# Tuning an antibody Fv against a bacterial glycosyltransferase

The surface this antibody covers is an exposed strand with a helix on either side, a patch that mixes hydrophobic side chains, charges and accessible backbone. It belongs to a Bacillaceae glycosyltransferase, possibly just one domain of the enzyme. All structures and binding changes here are computed by a model, and none is measured.

Target sequence: MKVSIITCTIRDQFMENVFRNYKQQQWDEKELIIILNKDELNLSKWQKEAENYQNVRVFQLHEGATLGDCLNFGILKANYDYIAKFDDDDCYGPNYLLNSMKAFENDDVFIIGKSSYYVYFTNKKH

Starting Fv: VH: EVQLVESGAEVKKPGSSVKVSCKASGGTFSNYVDTWVRQAPGQGLEWVGGFDSTRGTTNYAQKFQGRVTITADESTSTAYMELTSLTSEDTAVYYCARRDGFYGNLQYPWGQGTLVTVSS VL: DIQLTQSPSSLSASVGDRVTITCQASQDVSINLNWYQQKPGKAPNLLIYDAIAFRTGVPSRFRGSGSGTDFTFTISSLQPEDIATYYCQQTYSDISTFGQGTRLEIK

Here is the predicted structure of the unmutated complex.
Amino acid sequence: MKVSIITCTIRDQFMENVFRNYKQQQWDEKELIIILNKDELNLSKWQKEAENYQNVRVFQLHEGATLGDCLNFGILKANYDYIAKFDDDDCYGPNYLLNSMKAFENDDVFIIGKSSYYVYFTNKKH
Amino acid sequence: EVQLVESGAEVKKPGSSVKVSCKASGGTFSNYVDTWVRQAPGQGLEWVGGFDSTRGTTNYAQKFQGRVTITADESTSTAYMELTSLTSEDTAVYYCARRDGFYGNLQYPWGQGTLVTVSS
Amino acid sequence: DIQLTQSPSSLSASVGDRVTITCQASQDVSINLNWYQQKPGKAPNLLIYDAIAFRTGVPSRFRGSGSGTDFTFTISSLQPEDIATYYCQQTYSDISTFGQGTRLEIK
């Protein structure tokens, strides 16, 4: 099972946290899709940092785009069927994906959330 | 940074063929997509065809099917577009472009354009 | 092949104006629509890809929107250097196509 992690952010200051949350996941088959939702964010800086990790892509959308627009864009760019949303300012421990994917084994179609987060299952989009 | 340099301008007679080259330098793409676009004088952009190195597939616009061949020589980092059975309607500037096969970290260099003139 | 129709074919606007160009596809192309700027004598330059995403270095006054068949490109405050012809391109199909272009002039 392969997971696409989507992170939307409006703040450069959480860059280290976003990459740390991704790197530390005990799940080998993953990708990270970062969506910068503010015009002033430095796209080049995020893209250069992404080169230090496997399977990370960075996009920039206008600050007028809603969180829903950003998530929908990320889902359309996703290469994998399982979608996880990581917030830029939260901590996702090393076993977060592992534990979330265990919940999948018990259900056919899954949206797995705690108070502000979801795991989505999706058909291949393109 | 990758740069694309195209071959020089050509003058051709109707019924002949032309082969335009596009040499990449300043970097490598492990996986890439090549695109060929033409523009007749005073007209808009027209997609001619493309090559996807990852899938090994080549696609051509329907109007060029059977007359165009797009290839790449990875040993010389050079792409080619050959157009046969030329008519005066093929007079245009021909551009090559190459992008990384992965999205999100997009580098998309374009060649300077090659003028092909078809006249008797 | 998927046909793209741009509107208008040409327009003239003043510095500081909001400029809007539309692109309509003959069938659903999802978000796989790009916008290019081309200045005279130069190769096309990609500004917006996948309907709404922009490249490093593209000024934020350039914006894209839409999905499916109806797409819009907007310049929020026109600058003198924005004189160019603008093209949409769909990359949804393995056989790509361009719109006919929109020539933009400054009054």

Numbering runs sequentially along each chain and follows no antibody scheme. Binder residues carry a VH or VL label, and unlabelled residues belong to the target.

The target's strand runs from Val56 to Leu61. One helix presents Leu43, Ser44 and Gln47, and the other presents Phe73, Leu76 and Lys77. In the starting model, VL makes most of the contact, chiefly through CDR-L2. A script picks the mutations, and each variant is built on and compared with the incumbent, the best design so far.

1. Does VH N105A reduce the binder's affinity for the target? VH Asn105, in CDR-H3, only grazes Gln47, Val56, Arg57 and Val58. Result: Yes, predicted affinity falls sharply, and the starting design stays. The model cannot place the variant on the target with confidence. Such light contacts hardly explain the loss, though the asparagine's amide may help hold the loop in shape.

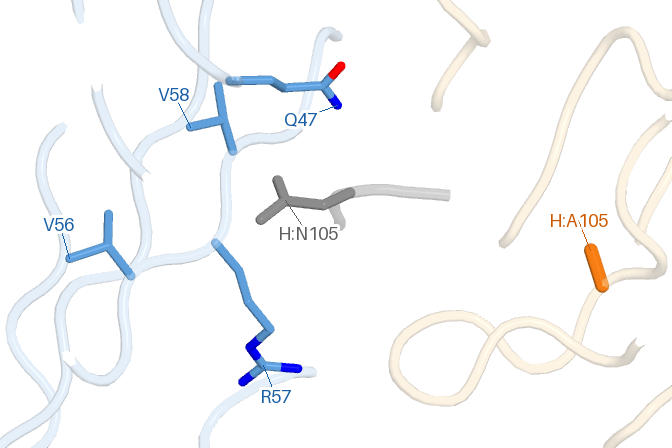
VH N105A, laid onto the earlier pose beside Gln47, Val56, Arg57 and Val58, with the old side chain gray, the new one orange and the target's residues blue. These views use one predicted model apiece and draw its polar contacts as dashes; some don't hold up in repeat predictions, and the text doesn't count them.

2. How does VL F54L change binding? VL Phe54, in CDR-L2, lies against Gln60, Leu61 and His62, and its backbone hydrogen-bonds to the backbone of Gln60. Result: It erodes predicted binding severely and is dropped. No reliable binding pose emerges. Leucine is also hydrophobic and offers the same backbone groups, so the contacts leave the cause open.

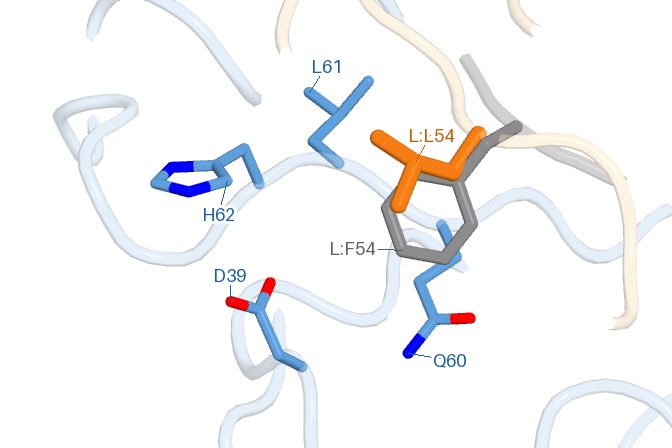
VL F54L with the target's Asp39, Gln60, Leu61 and His62.

3. Does VL R55Q compromise recognition of the target? VL Arg55, in CDR-L2, makes only glancing contact with Leu43. Result: No, predicted recognition improves greatly, and this variant becomes the incumbent. The glutamine still just brushes Leu43, but over in CDR-H3, VH Phe102 now packs against Asn55 and Arg57. The benefit looks indirect: removing a long, charged side chain may let that loop settle onto the strand.

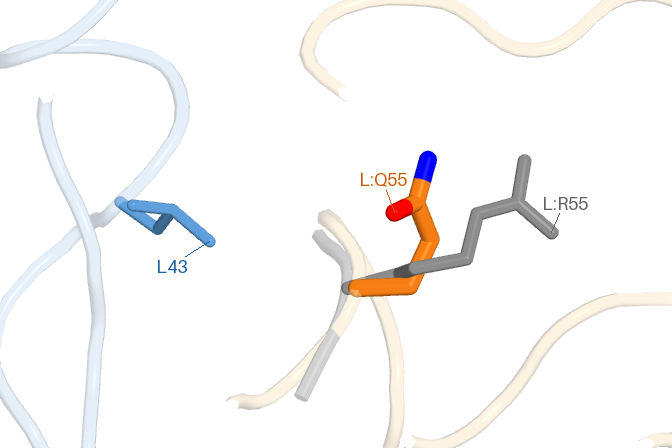
VL R55Q beside the target's Leu43.

4. Which direction does binding move with VL A53V? VL Ala53 rests its methyl group against Phe73. Result: Steeply downward in the prediction, so the alanine stays. The model no longer finds a convincing complex. CDR-L2 probably sits so close to the target here that a branched side chain has no room, however well valine might otherwise suit an aromatic neighbour.

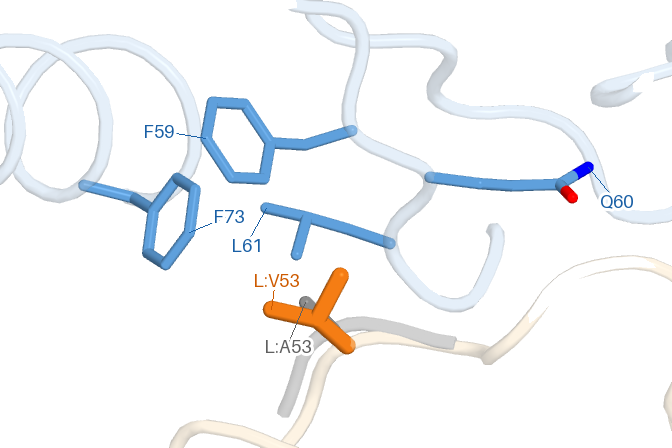
VL A53V with the target's Phe59, Gln60, Leu61 and Phe73.

5. Would VL F54Y make the binder better? VL Phe54 still pairs its backbone with Gln60 and packs along Gln60, Leu61 and His62. Result: Probably, yes. Predicted binding improves, and the variant takes over as incumbent. Tyrosine keeps the same contacts, so no new bond accounts for the gain. Its hydroxyl may simply suit the polar surroundings of Gln60 and His62.

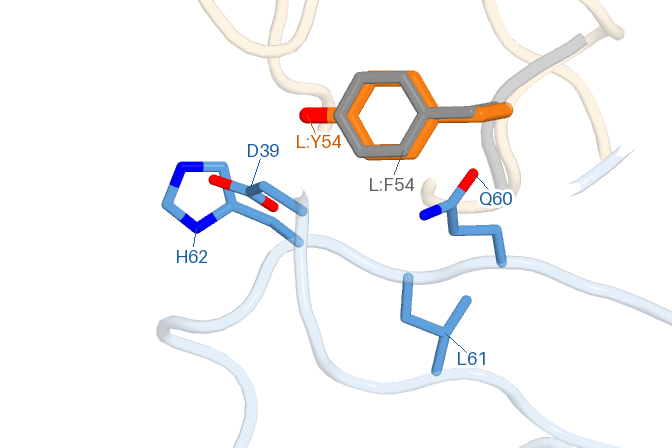
VL F54Y with the target's Asp39, Gln60, Leu61 and His62.

6. Does VL D50E reduce affinity? VL Asp50 packs against Phe73 and Lys77 and forms a salt bridge with the lysine. Result: Yes, predicted affinity drops a long way, and the aspartate is kept. Glutamate preserves the salt bridge and the Phe73 contact but no longer packs against Lys77. The extra methylene probably spoils a close fit, which suggests that reach matters here as well as charge.

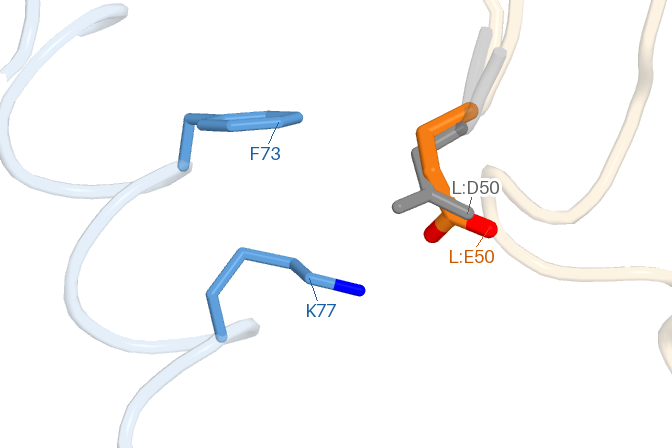
VL D50E with the target's Phe73 and Lys77.

7. How does VH Y103N, together with VL D50Y, A53F and Y54L, change binding? VH Tyr103 only skims Tyr53, Val56 and Arg57. VL Asp50 bridges to Lys77, VL Ala53 meets Phe73, and VL Tyr54 lies along Gln60 to His62. Result: The combination badly erodes predicted binding and is discarded. The model gives no trustworthy pose. No single mutation can be blamed, but the set removes the salt bridge's acid and puts a large ring where even valine fares poorly.

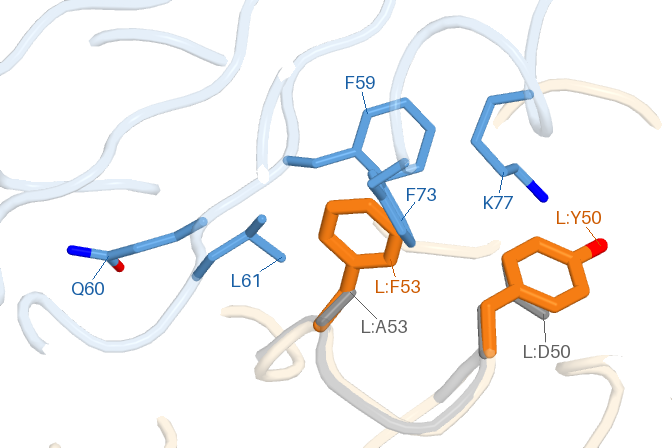
VL D50Y and A53F, laid onto the earlier pose near the target's Phe59, Gln60, Leu61, Phe73 and Lys77.

8. Do VH S30R, T58A and Y108D, together with VL I52L, compromise recognition? VH Ser30, VH Thr58 and VH Tyr108 make no steady contact with the target, while VL Ile52 packs against Leu61 and Phe73. Result: No, predicted recognition improves, and the new incumbent carries all four mutations. VL Leu52 keeps the same hydrophobic partners, and the new VH residues still make no lasting contact. The difference shows mainly in CDR-H3: VH Phe102 adds Val56, while VH Tyr103 packs against Arg57 and hydrogen-bonds to the backbone of Val58. Meanwhile Gln47 loses its packing with VH Leu106 and its hydrogen bond with VL Thr56. A closer grip on the strand plausibly outweighs those losses, but the credit cannot be divided among the mutations.

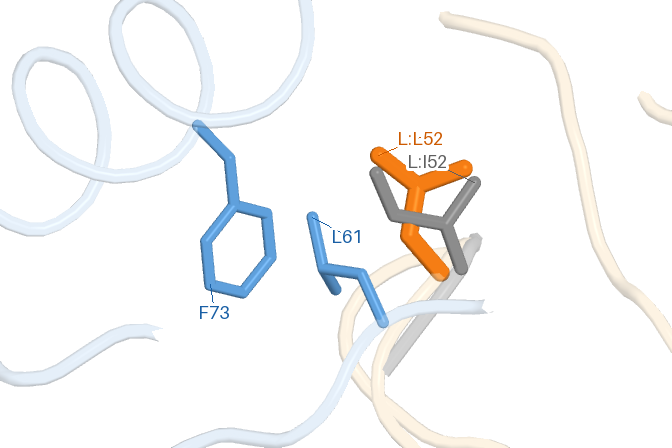
VL I52L with the target's Leu61 and Phe73.

9. Which direction does binding move with VH Y103K? In the incumbent, VH Tyr103 packs against Arg57 and Phe59, hydrogen-bonds to the backbone of Val58, and uses its own backbone to bond with Lys77. Result: Downward, the model predicts, so the tyrosine remains. The lysine lies against Glu51 instead, and VH Phe102 loses its hold on Asn55, Val56 and Arg57. VH Asn105 and VL Thr56 gain hydrogen bonds to Gln47, apparently too little to compensate. The tyrosine likely anchors the loop on the strand in a way a flexible, charged chain cannot.

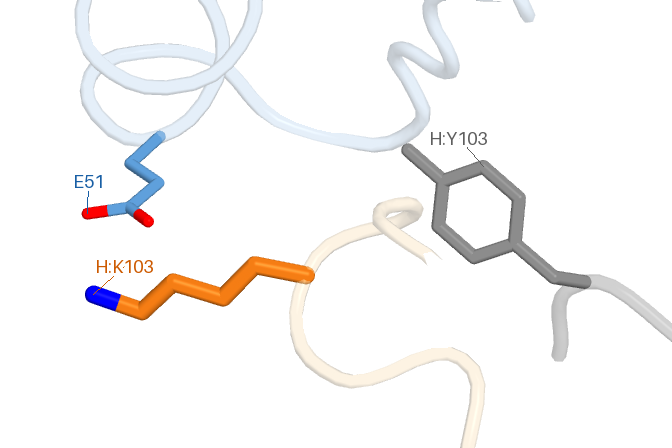
VH Y103K near the target's Glu51, with the old binder laid onto the new pose.

10. Would VH F102D and Y103H, together with VL Y49W and Q55N, make the binder better? VH Phe102 and VH Tyr103 cover the stretch from Asn55 to Phe59. The framework residue VL Tyr49 packs against Phe59, and VL Gln55 grazes Leu43. Result: Probably not; the prediction looks far worse, and the incumbent holds. VH Asp102 only brushes Arg57 despite their opposite charges, and VH His103 makes just faint contact with Val56 and Arg57. VL Trp49 keeps Phe59, but VL Asn55 has no steady partner, VL Ala53 parts from Phe59, and VL Thr56 parts from Leu43. Lost CDR-H3 packing is a plausible cause, though the mutations are not tested separately.

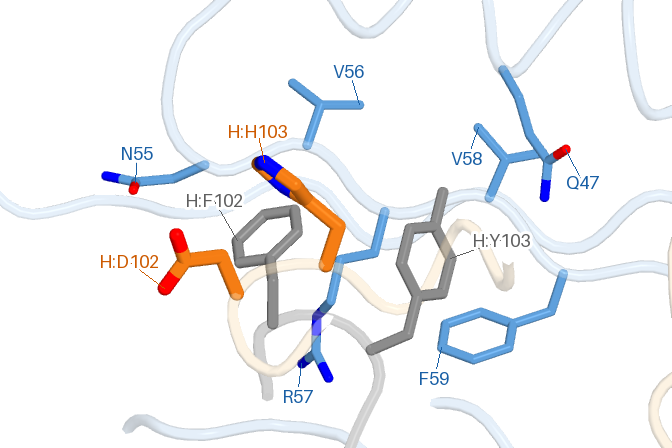
VH Y103H and F102D with the target's Gln47 and the stretch from Asn55 to Phe59.

11. Does VL T56Y reduce affinity? VL Thr56, at the end of CDR-L2, packs against Leu43. Result: No, predicted affinity stays about where it is, and the threonine is retained. Tyrosine also packs against Leu43 and finds no new partner. The position probably lies at an open rim, where a larger side chain fits but has little to gain.

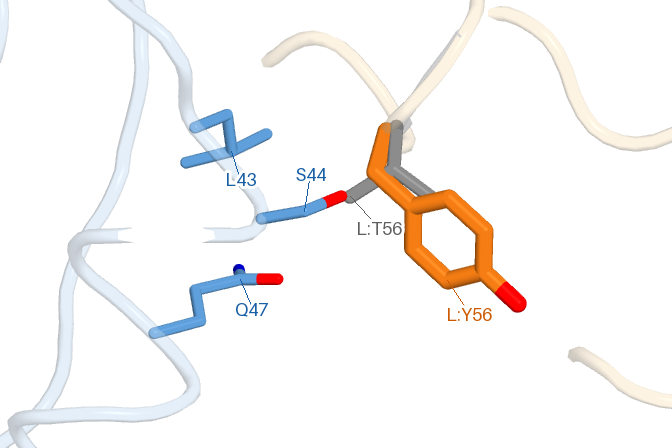
VL T56Y with the target's Leu43, Ser44 and Gln47.

12. How does VH Y103N change binding on its own? VH Tyr103 holds Arg57 and Phe59 by packing, and Val58 and Lys77 by hydrogen bonds. Result: It erodes predicted binding and is set aside. The asparagine barely reaches Val56, and VH Phe102 again comes off Asn55, Val56 and Arg57. New contacts form elsewhere, from VH Asn105 and VL Thr56 to Gln47 and from VL Arg63 to Gly64. Since neutral asparagine and charged lysine cause similar shifts, the missing tyrosine ring and hydroxyl are the likelier explanation than charge.

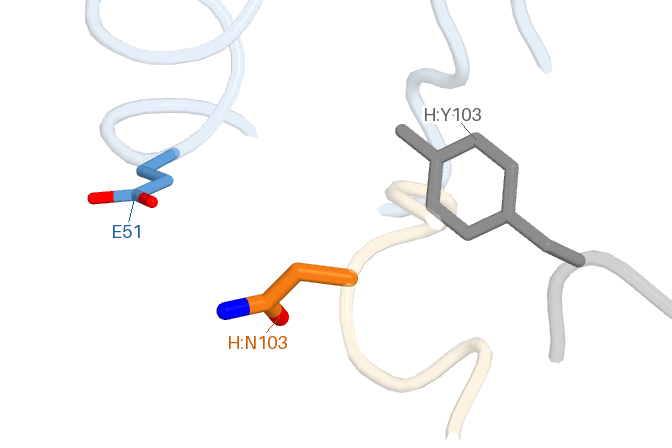
VH Y103N and the target's Glu51, with the old binder laid onto the new pose.

13. Does VH F29H compromise recognition? VH Phe29, in CDR-H1, has no steady contact with the target. Result: Yes, predicted recognition suffers, so the phenylalanine stays. The histidine makes no steady contact either, yet VH Phe102 loses Asn55, Val56 and Arg57. VH Tyr103 picks up Asn55, while VH Asn105 and VL Thr56 engage Gln47. A phenylalanine here commonly packs into the VH domain, so a more polar ring may unsettle the support for neighbouring loops.

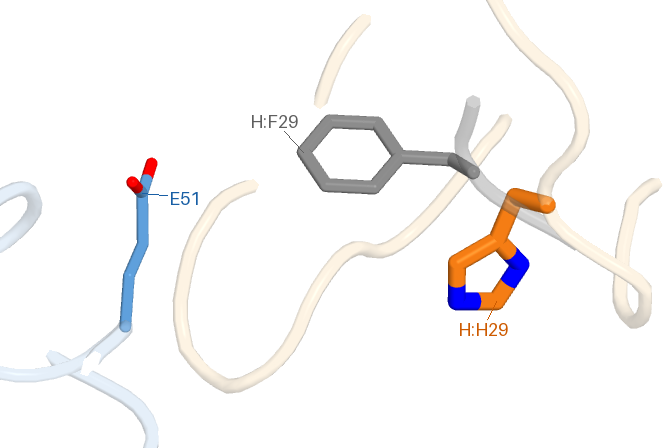
VH F29H shown with the target's Glu51.

14. Which direction does binding move with VL Y54T? VL Tyr54 pairs its backbone with Gln60 and packs against Gln60, Leu61 and His62. Result: Nowhere; predicted binding stays roughly flat, and the incumbent keeps its tyrosine. Threonine gives up the packing but preserves the backbone hydrogen bond, so a ring appears dispensable in this design. Threonine favors extended backbone and, like tyrosine, carries a hydroxyl. Either feature might explain why it fares better than leucine, although leucine is tested in different backgrounds.

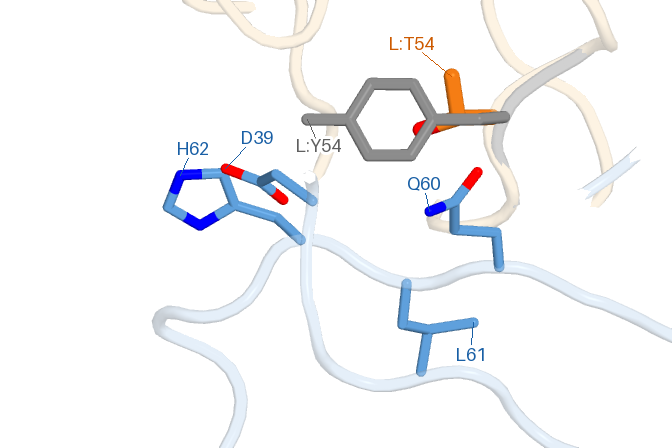
VL Y54T with the target's Asp39, Gln60, Leu61 and His62.

The best design overall is variant 8, which carries VH S30R, T58A and Y108D with VL I52L, F54Y and R55Q. It is predicted to bind far better than the starting Fv, and the model is confident about its interface.

Final Fv: VH: EVQLVESGAEVKKPGSSVKVSCKASGGTFRNYVDTWVRQAPGQGLEWVGGFDSTRGTANYAQKFQGRVTITADESTSTAYMELTSLTSEDTAVYYCARRDGFYGNLQDPWGQGTLVTVSS VL: DIQLTQSPSSLSASVGDRVTITCQASQDVSINLNWYQQKPGKAPNLLIYDALAYQTGVPSRFRGSGSGTDFTFTISSLQPEDIATYYCQQTYSDISTFGQGTRLEIK

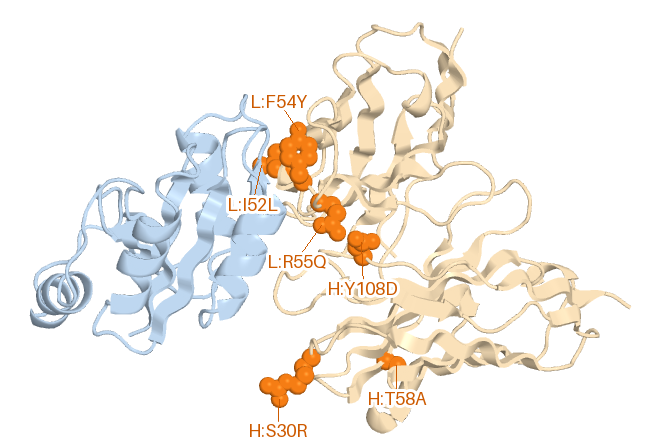
The whole final complex, with the target pale blue, the binder pale orange and the side chains that differ from the start as orange spheres.

So what does this target want? Around Phe73, the predictions favor a close fit: a small alanine at VL 53, an aliphatic side chain at VL 52 that also meets Leu61, and a short aspartate at VL 50 for the salt bridge with Lys77. VL Ile31 covers Phe73 and Leu76 too, though it is never varied.

Along the strand, they favor backbone pairing between VL 54 and Gln60, with tyrosine or threonine at that position. They also favor aromatic cover from VH Phe102 and VH Tyr103 across Asn55 to Phe59, joined by VL Tyr49 on Phe59. Glutamine is preferred to arginine at VL 55, while VL 56 accepts threonine or tyrosine.

The predictions argue against extra bulk at VL 53, a longer acid at VL 50, leucine at VL 54, and lysine or asparagine at VH 103. Contacts with Gln47 appear to be a poor trade for CDR-H3's hold on the strand. VH Asn105 and VH Phe29 also look worth keeping, even though they touch the target little or not at all.